Interviewer: What is the target, and where does the binder sit?

Designer: It is a CpXC domain-containing protein from a Chloroflexota bacterium. The site spans a helix, neighbouring strands and loops, with a nonpolar centre and a largely positive rim.

Interviewer: The target sequence is: MRRESTRVVCGFGHQFETSVYRSANVTRAPELRQAIVSGQFNLTICPVCANESYADVPFLYHDTETSLRVWVYPDRNRHAREEILAKIRRAAVIVNTVLPTDRSGPELIFGLDELRDLIA

The starting design, an 89-residue minibinder, is: SDIVDELFIIIQLLVPFFGENKGNKKGMKKVIKALKAFLDFLEKILEKELKKAKGKGKKEEEKKVERELERVYDMKEIAAELEKEAKKQ

Backbone model:
Amino acid sequence: MRRESTRVVCGFGHQFETSVYRSANVTRAPELRQAIVSGQFNLTICPVCANESYADVPFLYHDTETSLRVWVYPDRNRHAREEILAKIRRAAVIVNTVLPTDRSGPELIFGLDELRDLIA
Amino acid sequence: SDIVDELFIIIQLLVPFFGENKGNKKGMKKVIKALKAFLDFLEKILEKELKKAKGKGKKEEEKKVERELERVYDMKEIAAELEKEAKKQ
């Protein structure tokens, strides 16, 4: 699975670059499903203070076995749910002209706790 | 920005299906070609905005535009890989 560079700020204010998954296709990479369940997904370690934390960035969870395609956004973005959902739905209109439209589950959830509950 | 956010969502929705799949392969090739062209256009616009911010000494605006450019570059890399995958078909 492809990782992307992003800049994060740790709990003590240190900025550093790290690699994160912006897409988790757990059918092709079942280890990512296990990482999500075990709390290891997109986990970062601050190079200054060694603090461990989740890199809280938007990502797509995809499982073709269950036709699940779920956007996982940071919990801090919950107040913008309708705005984010509108963007997701506009993008889906374009993509649905070229992709299978059969899907299950929610379009958008917030935080890894909701994702773990969904895939448990 | 909203435009960059929507492009990101489109590209990530396409990623799982390239090289695999059940979609309309001809349509997917057209979409990725259009996305590449639009990303090139956005890059040029953002490069001009960056020069303007640097010339005016607006450091916070400069950082904001640099972050948007980084997102555009990441998407161009993904689009190039998707195009490569599509040509294998």
């Amino acid at each position: 699975m492809r990782r992307e560079s992003t800049r994060v700020v740790c709990g003590f204010g240190h900025q550093f670059e790290t690699s994160v998954y912006r897409s988790a296709n757990v059918t092709r990479a079942p280890e990512l499903r296990q990482a999500i369940v075990s709390g290891q997904f997109n986990l970062t370690i601050c190079p200054v203070c060694a603090n461990e934390s989740y890199a809280d960035v938007p990502f797509l969870y995809h499982d073709t076995e269950t036709s699940l395609r779920v956007w996982v956004y940071p919990d801090r973005n919950r107040h913008a749910r309708e705005e984010i959902l509108a963007k997701i739905r506009r993008a889906a209109v374009i993509v649905n002209t070229v992709l299978p439209t059969d899907r299950s589950g929610p379009e958008l959830i917030f935080g890894l706790d909701e994702l773990r509950d969904l895939i448990a | 920005s909203d435009i960059v956010d929507e492009l990101f969502i489109i590209i990530q929705l396409l990623v799982p299906f390239f090289g695999e799949n059940k979609g309309n392969k001809k349509g997917m090739k057209k979409v990725i070609k259009a996305l590449k062209a639009f990303l090139d256009f956005l890059e040029k616009i953002l490069e001009k905005e960056l020069k303007k911010a640097k010339g005016k000494g607006k450091k916070e605006e400069e950082k904001k535009v640099e972050r948007e450019l980084e997102r555009v570059y990441d998407m161009k890399e993904i689009a190039a890989e998707l195009e490569k995958e599509a040509k294998k078909q």

How do they meet?

Designer: Mostly through the first of the binder's three helices. Every structure and binding effect here is computed rather than measured. Each trial is compared with the reference, meaning the best design so far.

Interviewer: Predict what Glu70→Arg, in the binder's third helix, does to target engagement.

Designer: Probably stronger engagement. Neither side chain keeps a steady contact with the target, so the contacts don't explain the gain. Arg70 joins the reference.

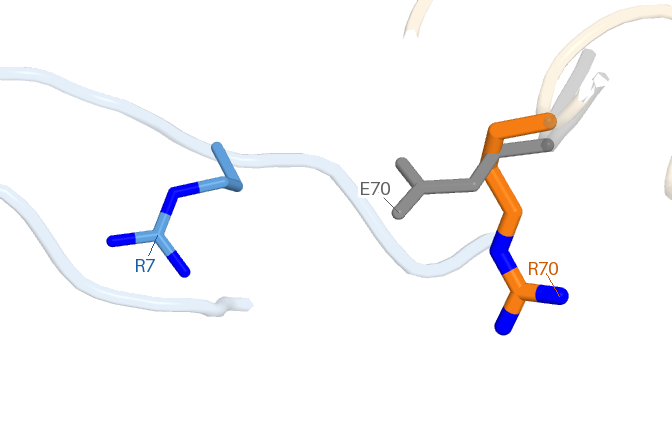
Glu70→Arg near target Arg7, with the old side chain gray, the new one orange and the target blue. These views use one predicted model apiece and draw its polar contacts as dashes; the text follows the consensus of the predictions, so the two can differ.

Interviewer: Would Pro16→Tyr, in the first helix, cost the binder grip?

Designer: Yes, its predicted grip loosens. Proline rests against target His62, while tyrosine also reaches target Leu60 and Arg69. However, binder Leu13, Leu14 and Phe17 each lose a contact. Despite gains elsewhere, the larger ring may unsettle its neighbours. Pro16 stays.

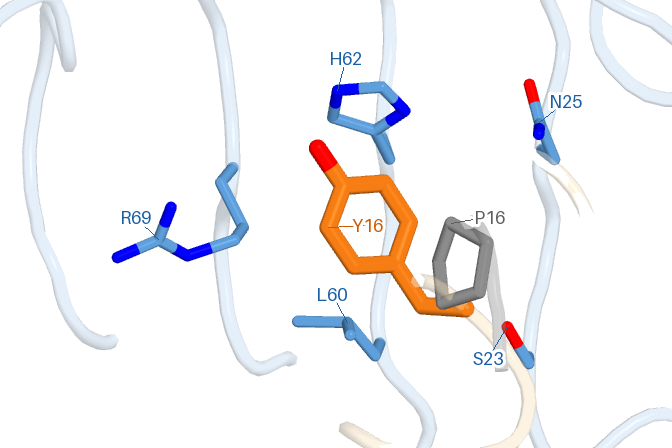
Pro16→Tyr among target Leu60, His62 and Arg69.

Interviewer: Up, down or flat: how does Arg67→Ser affect binding?

Designer: Flat, by prediction. Neither residue holds on to the target from this third-helix position, which may be why losing the charge matters little. The reference keeps Arg67.

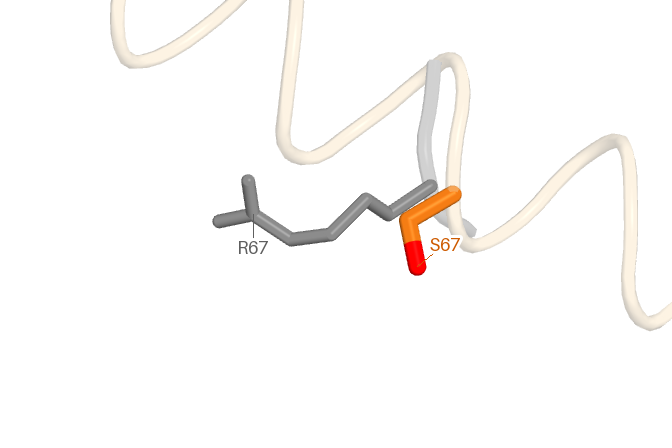
Arg67→Ser, with no target residue close enough to draw.

Interviewer: Do Asp5→Arg, Glu6→Leu and Leu14→Trp together improve binding?

Designer: No, predicted binding is far worse, and the variant cannot be placed reliably. In the reference's first helix, Asp5 and Glu6 form salt bridges with target Lys87 and Arg90, while Leu14 meets target Val95 and Leu99. Charge reversal, a lost bridge or crowding could each hurt, but this trial cannot separate them. None is kept.

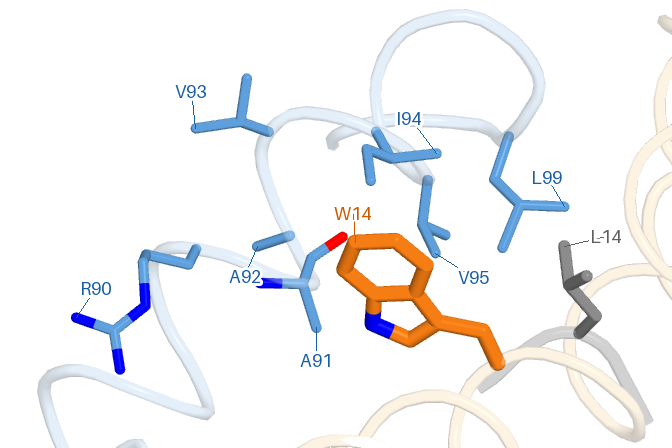
Leu14→Trp laid onto the earlier pose, near target Ile94, Val95 and Leu99.

Interviewer: What do you expect of engagement with Ile9→Val, in the same helix?

Designer: Probably much weaker engagement. Ile9 nestles among target Trp71, Lys87, Ile88 and Ala91, whereas the valine variant has no dependable placement. Valine is only one carbon smaller, which suggests this hollow needs filling closely. Ile9 stays.

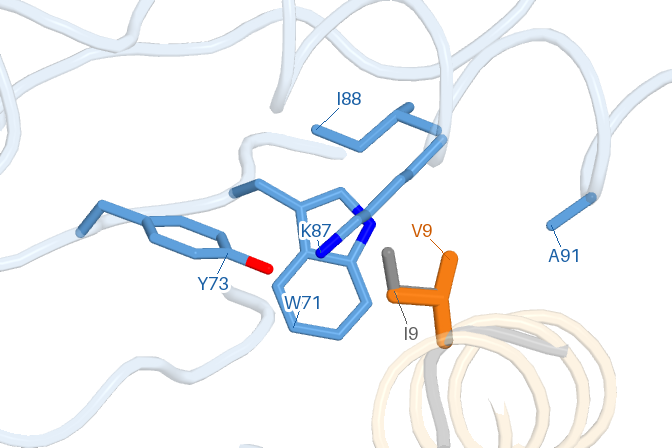
Ile9→Val among target Trp71, Lys87, Ile88 and Ala91.

Interviewer: Would a variant with Ile10→Ala, Leu13→Gln and Ile78→Gln lose grip?

Designer: No, its grip is expected to tighten. In the first helix, Ala10 keeps target Ala91 but gives up Val95. Leu13 lies against target Leu60 and Val95, whereas Gln13 hydrogen-bonds to target Trp71 and touches Pro106. In the third helix, position 78 meets target Arg2 either way.

A polar partner for the target's tryptophan may help, though no change is isolated and binder Gln12 loses its hydrogen bond to target Glu4. All three enter the reference.

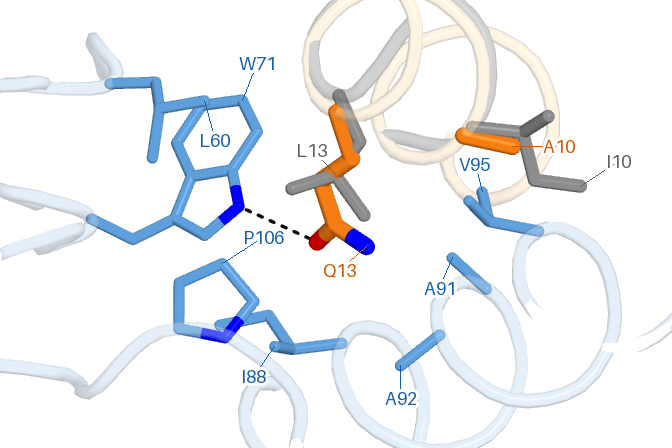
Leu13→Gln and Ile10→Ala near target Trp71, Ala91, Val95 and Pro106.

Interviewer: Up, down or flat for Asp2→Glu, Gln13→Glu and Glu20→Lys, all in the first helix?

Designer: Sharply down in the prediction, with a different pose. Position 2 still touches target Lys87 but loses the salt bridge, and position 20 loses its hydrogen bond to target Asn25. Glu13 leaves target Trp71 for a hydrogen bond to His62 and salt bridges with Arg69 and Arg103. New salt bridges thus need not mean a better design. The cause is unresolved, and the reference stands.

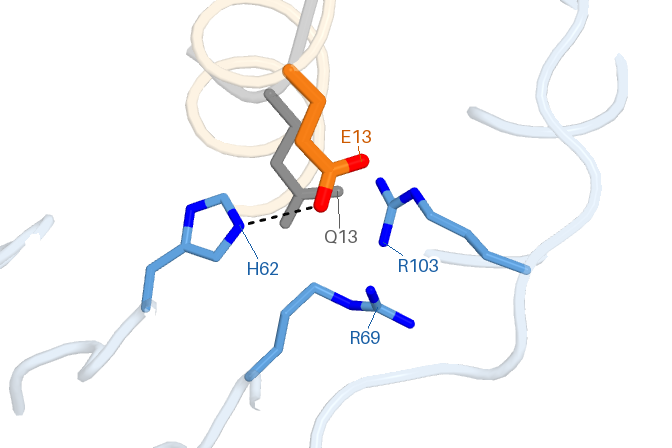
Gln13→Glu near target His62, Arg69 and Arg103, with the old binder laid onto the new pose.

Interviewer: Does Gln12→His make it bind better?

Designer: No, it is predicted to bind worse. This first-helix position keeps target Trp71, adding contact with target Arg22 and a hydrogen bond to Glu4. Meanwhile, binder Asp74 and Glu81 lose their links to target Arg2, which may outweigh the local gain. Gln12 stays.

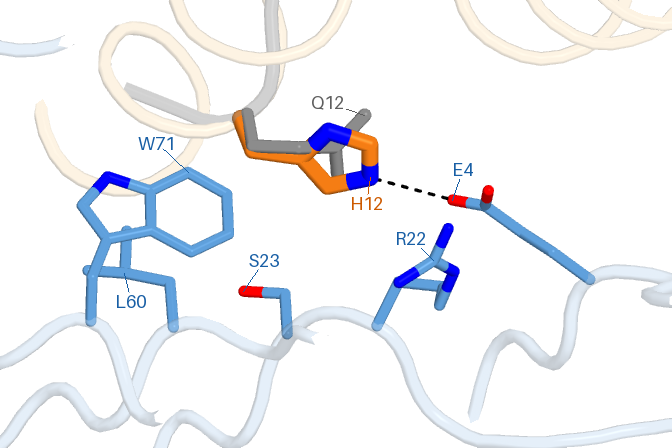
Gln12→His near target Glu4, Arg22 and Trp71.

Interviewer: Predict the consequence of Glu20→Lys alone.

Designer: Probably far weaker engagement. Glu20 hydrogen-bonds to target Asn25, but with lysine the binder's position becomes uncertain. The target's nearby arginines plausibly repel another positive charge. Glu20 stays.

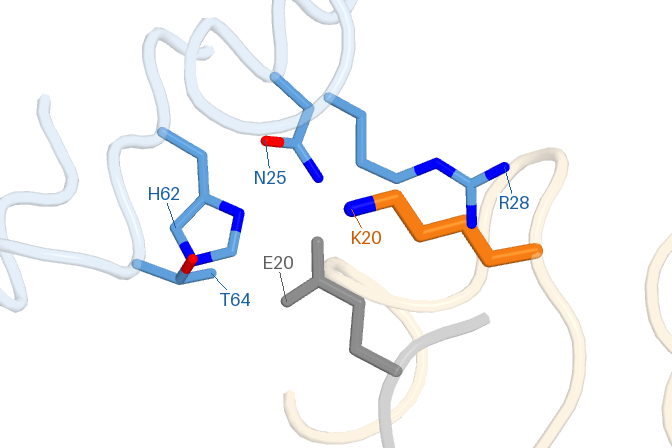
Glu20→Lys laid onto the earlier pose, near target Asn25, Arg28 and His62.

Interviewer: Would Asp2→Trp, Phe17→Gln and Gln78→Tyr loosen the grip?

Designer: Yes, the modelled grip loosens greatly, leaving no trustworthy pose. In the reference, Asp2 pairs with target Lys87, Phe17 lies against target Leu99 and Thr101, and Gln78 touches target Arg2. Losing an acid or an aromatic contact could matter, as could added bulk, but their shares are unknown. All are dropped.

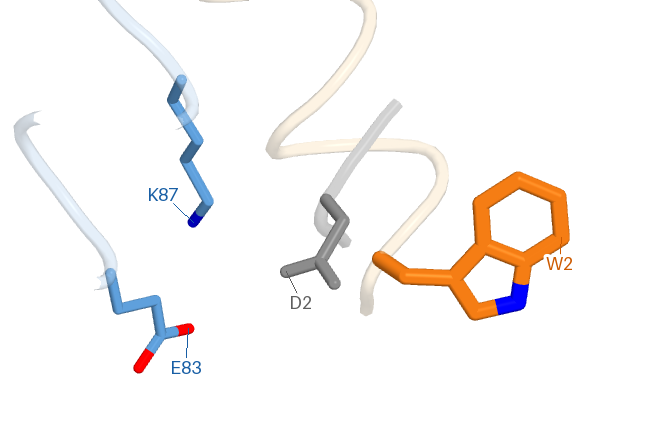
Asp2→Trp laid onto the earlier pose, near target Glu83 and Lys87.

Interviewer: Up, down or flat for Gly19→Asp, near the end of the first helix?

Designer: Up, by a large predicted margin. Glycine only grazes target Arg28, while aspartate forms a salt bridge with it and hydrogen-bonds to target Asn25. A short acid seems well suited to reach both. Binder Gln12 also gains a hydrogen bond to target Ser23, although binder Phe8 loses target Arg22 and Trp71. Asp19 joins the reference.

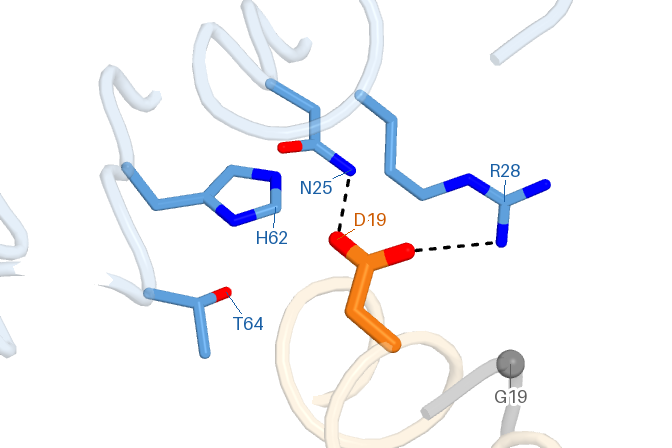
Gly19→Asp beside target Asn25 and Arg28.

Interviewer: Does Lys22→Arg, in the following loop, improve binding?

Designer: No, predicted binding stays about the same. Arginine adds contact with target Arg28 but, like lysine, sets a positive charge beside it, so perhaps little is gained. Lys22 stays.

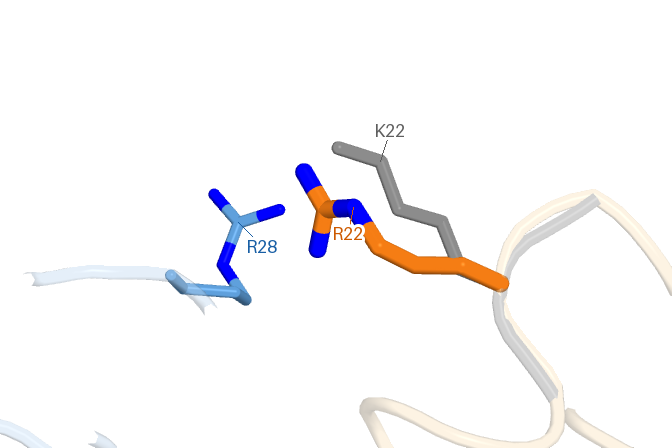
Lys22→Arg beside target Arg28.

Interviewer: What would Lys22→Thr do to engagement?

Designer: Probably little or nothing. Threonine removes the like charge near target Arg28 and makes no lasting contact. Elsewhere, binder Glu85 gains a salt bridge with that arginine, while binder Ile9 loses target Lys87 and Ile88. Such shifts may cancel out. The reference stands.

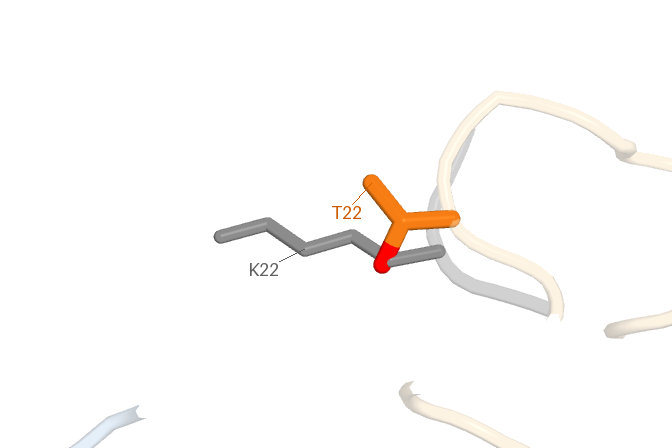
Lys22→Thr, with the old binder laid onto the new pose and no target residue close enough to draw.

Interviewer: Would Glu20→Lys, Lys22→Arg and Glu49→Asp together cost grip?

Designer: Yes, the predicted grip is far looser. Glu20 now forms a salt bridge with target Arg103, which lysine trades for contact with target Thr64. Binder Arg22 has no steady partner, nor does either acid at position 49 in the second helix. Lys20 is the likeliest cause, given its effect alone. None is kept.

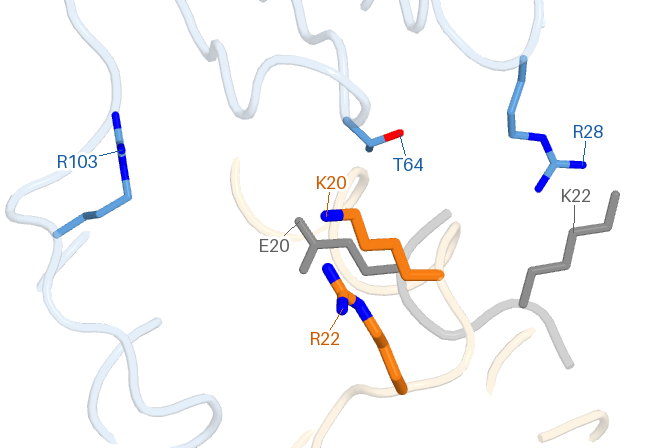
Glu20→Lys and Lys22→Arg near target Arg28, Thr64 and Arg103.

Interviewer: Up, down or flat for Lys22→Tyr?

Designer: Flat, as computed. Tyrosine leans against target Arg28 without lysine's like charge. With arginine and threonine also neutral, this loop position appears to contribute little. Lys22 stays.

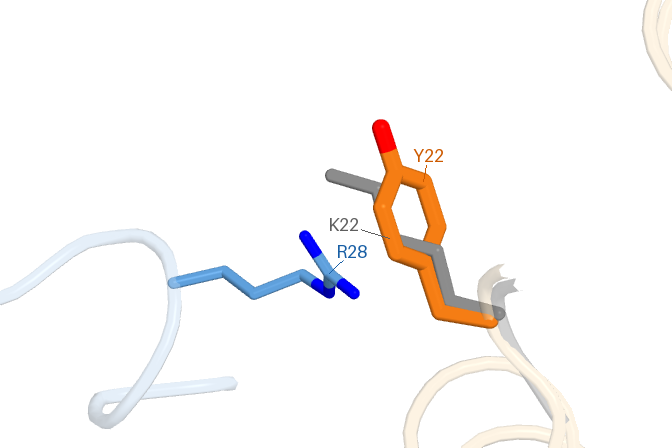
Lys22→Tyr beside target Arg28.

Interviewer: Do Ile9→Lys, Asp19→Tyr and Lys22→Tyr make it bind better?

Designer: No, it is expected to bind far worse, and no reliable arrangement emerges. Lys9 would bring charge to the hollow by target Trp71, and Tyr19 cannot form the salt bridge with target Arg28. Either could be responsible, while Tyr22 is tolerated alone. The reference stands.

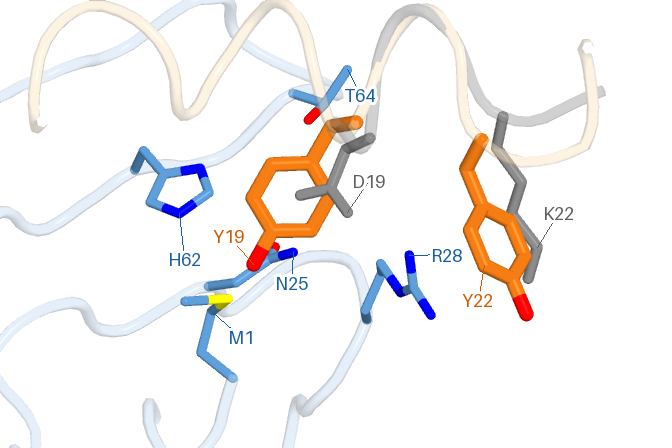
Asp19→Tyr and Lys22→Tyr laid onto the earlier pose, near target Asn25 and Arg28.

Interviewer: Predict the effect of Glu20→Tyr on engagement.

Designer: Probably about the same engagement. Tyrosine lies against target Arg103 in place of the salt bridge, and aromatic rings often pair well with arginine. This suggests lysine's trouble here is its positive charge more than the missing acid. Glu20 stays.

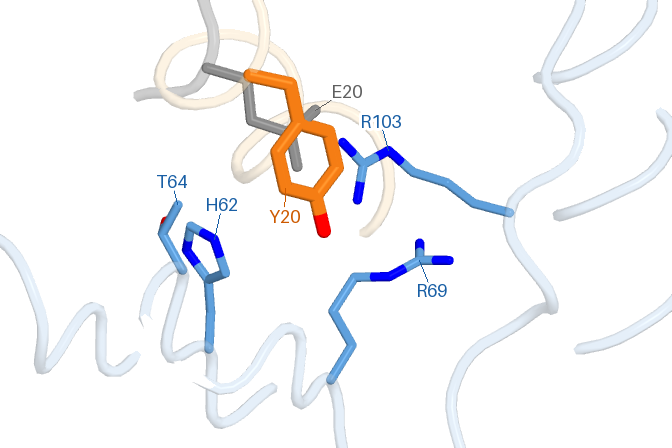
Glu20→Tyr near target His62, Thr64, Arg69 and Arg103.

Interviewer: Would the Asp5→Gln variant lose grip?

Designer: No, its modelled grip is much the same. A hydrogen bond to target Lys87 replaces the salt bridge and seems to suffice. Asp5 stays.

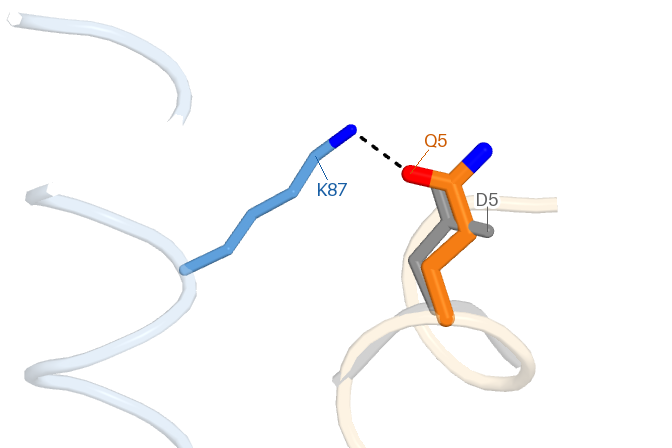
Asp5→Gln beside target Lys87.

Interviewer: Which design is best overall?

Designer: The one carrying Ile10→Ala, Leu13→Gln, Gly19→Asp, Glu70→Arg and Ile78→Gln. Its predicted binding is far better than the starting design's, and its interface is modelled with confidence.

Its sequence is: SDIVDELFIAIQQLVPFFDENKGNKKGMKKVIKALKAFLDFLEKILEKELKKAKGKGKKEEEKKVERELRRVYDMKEQAAELEKEAKKQ

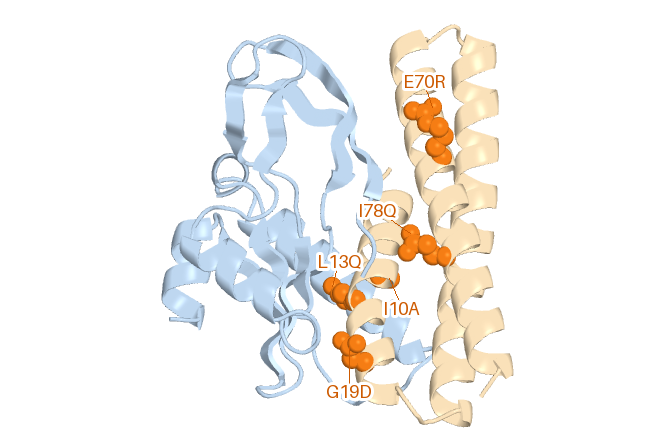
The final complex, with the target pale blue, the binder pale orange and side chains that differ from the start as orange spheres.

Interviewer: What does this target want from a binder?

Designer: The predictions favor a first helix with a snug nonpolar centre and acids toward both ends. The clearest preferences are isoleucine at binder position 9, between target Trp71 and Ile88, and aspartate at 19, facing target Asn25 and Arg28. Binder Asp2, Asp5 and Glu6 pair with target Lys87 and Arg90, although glutamine also serves at 5. Position 20 accepts glutamate or tyrosine, and 22 is permissive.

Binder Ala10, Gln13 and Gln78 are favored as a group, and Arg70 for no evident reason. Binder Leu14, Phe17 and the second helix cover the target's nonpolar stretch from Ile94 to Leu99, while third-helix Asp74 and Glu81 hold target Arg2.

In the binder, the predictions argue against shrinking Ile9, placing lysine at 20, or introducing tyrosine at 16 or histidine at 12, where added local contacts come with losses elsewhere.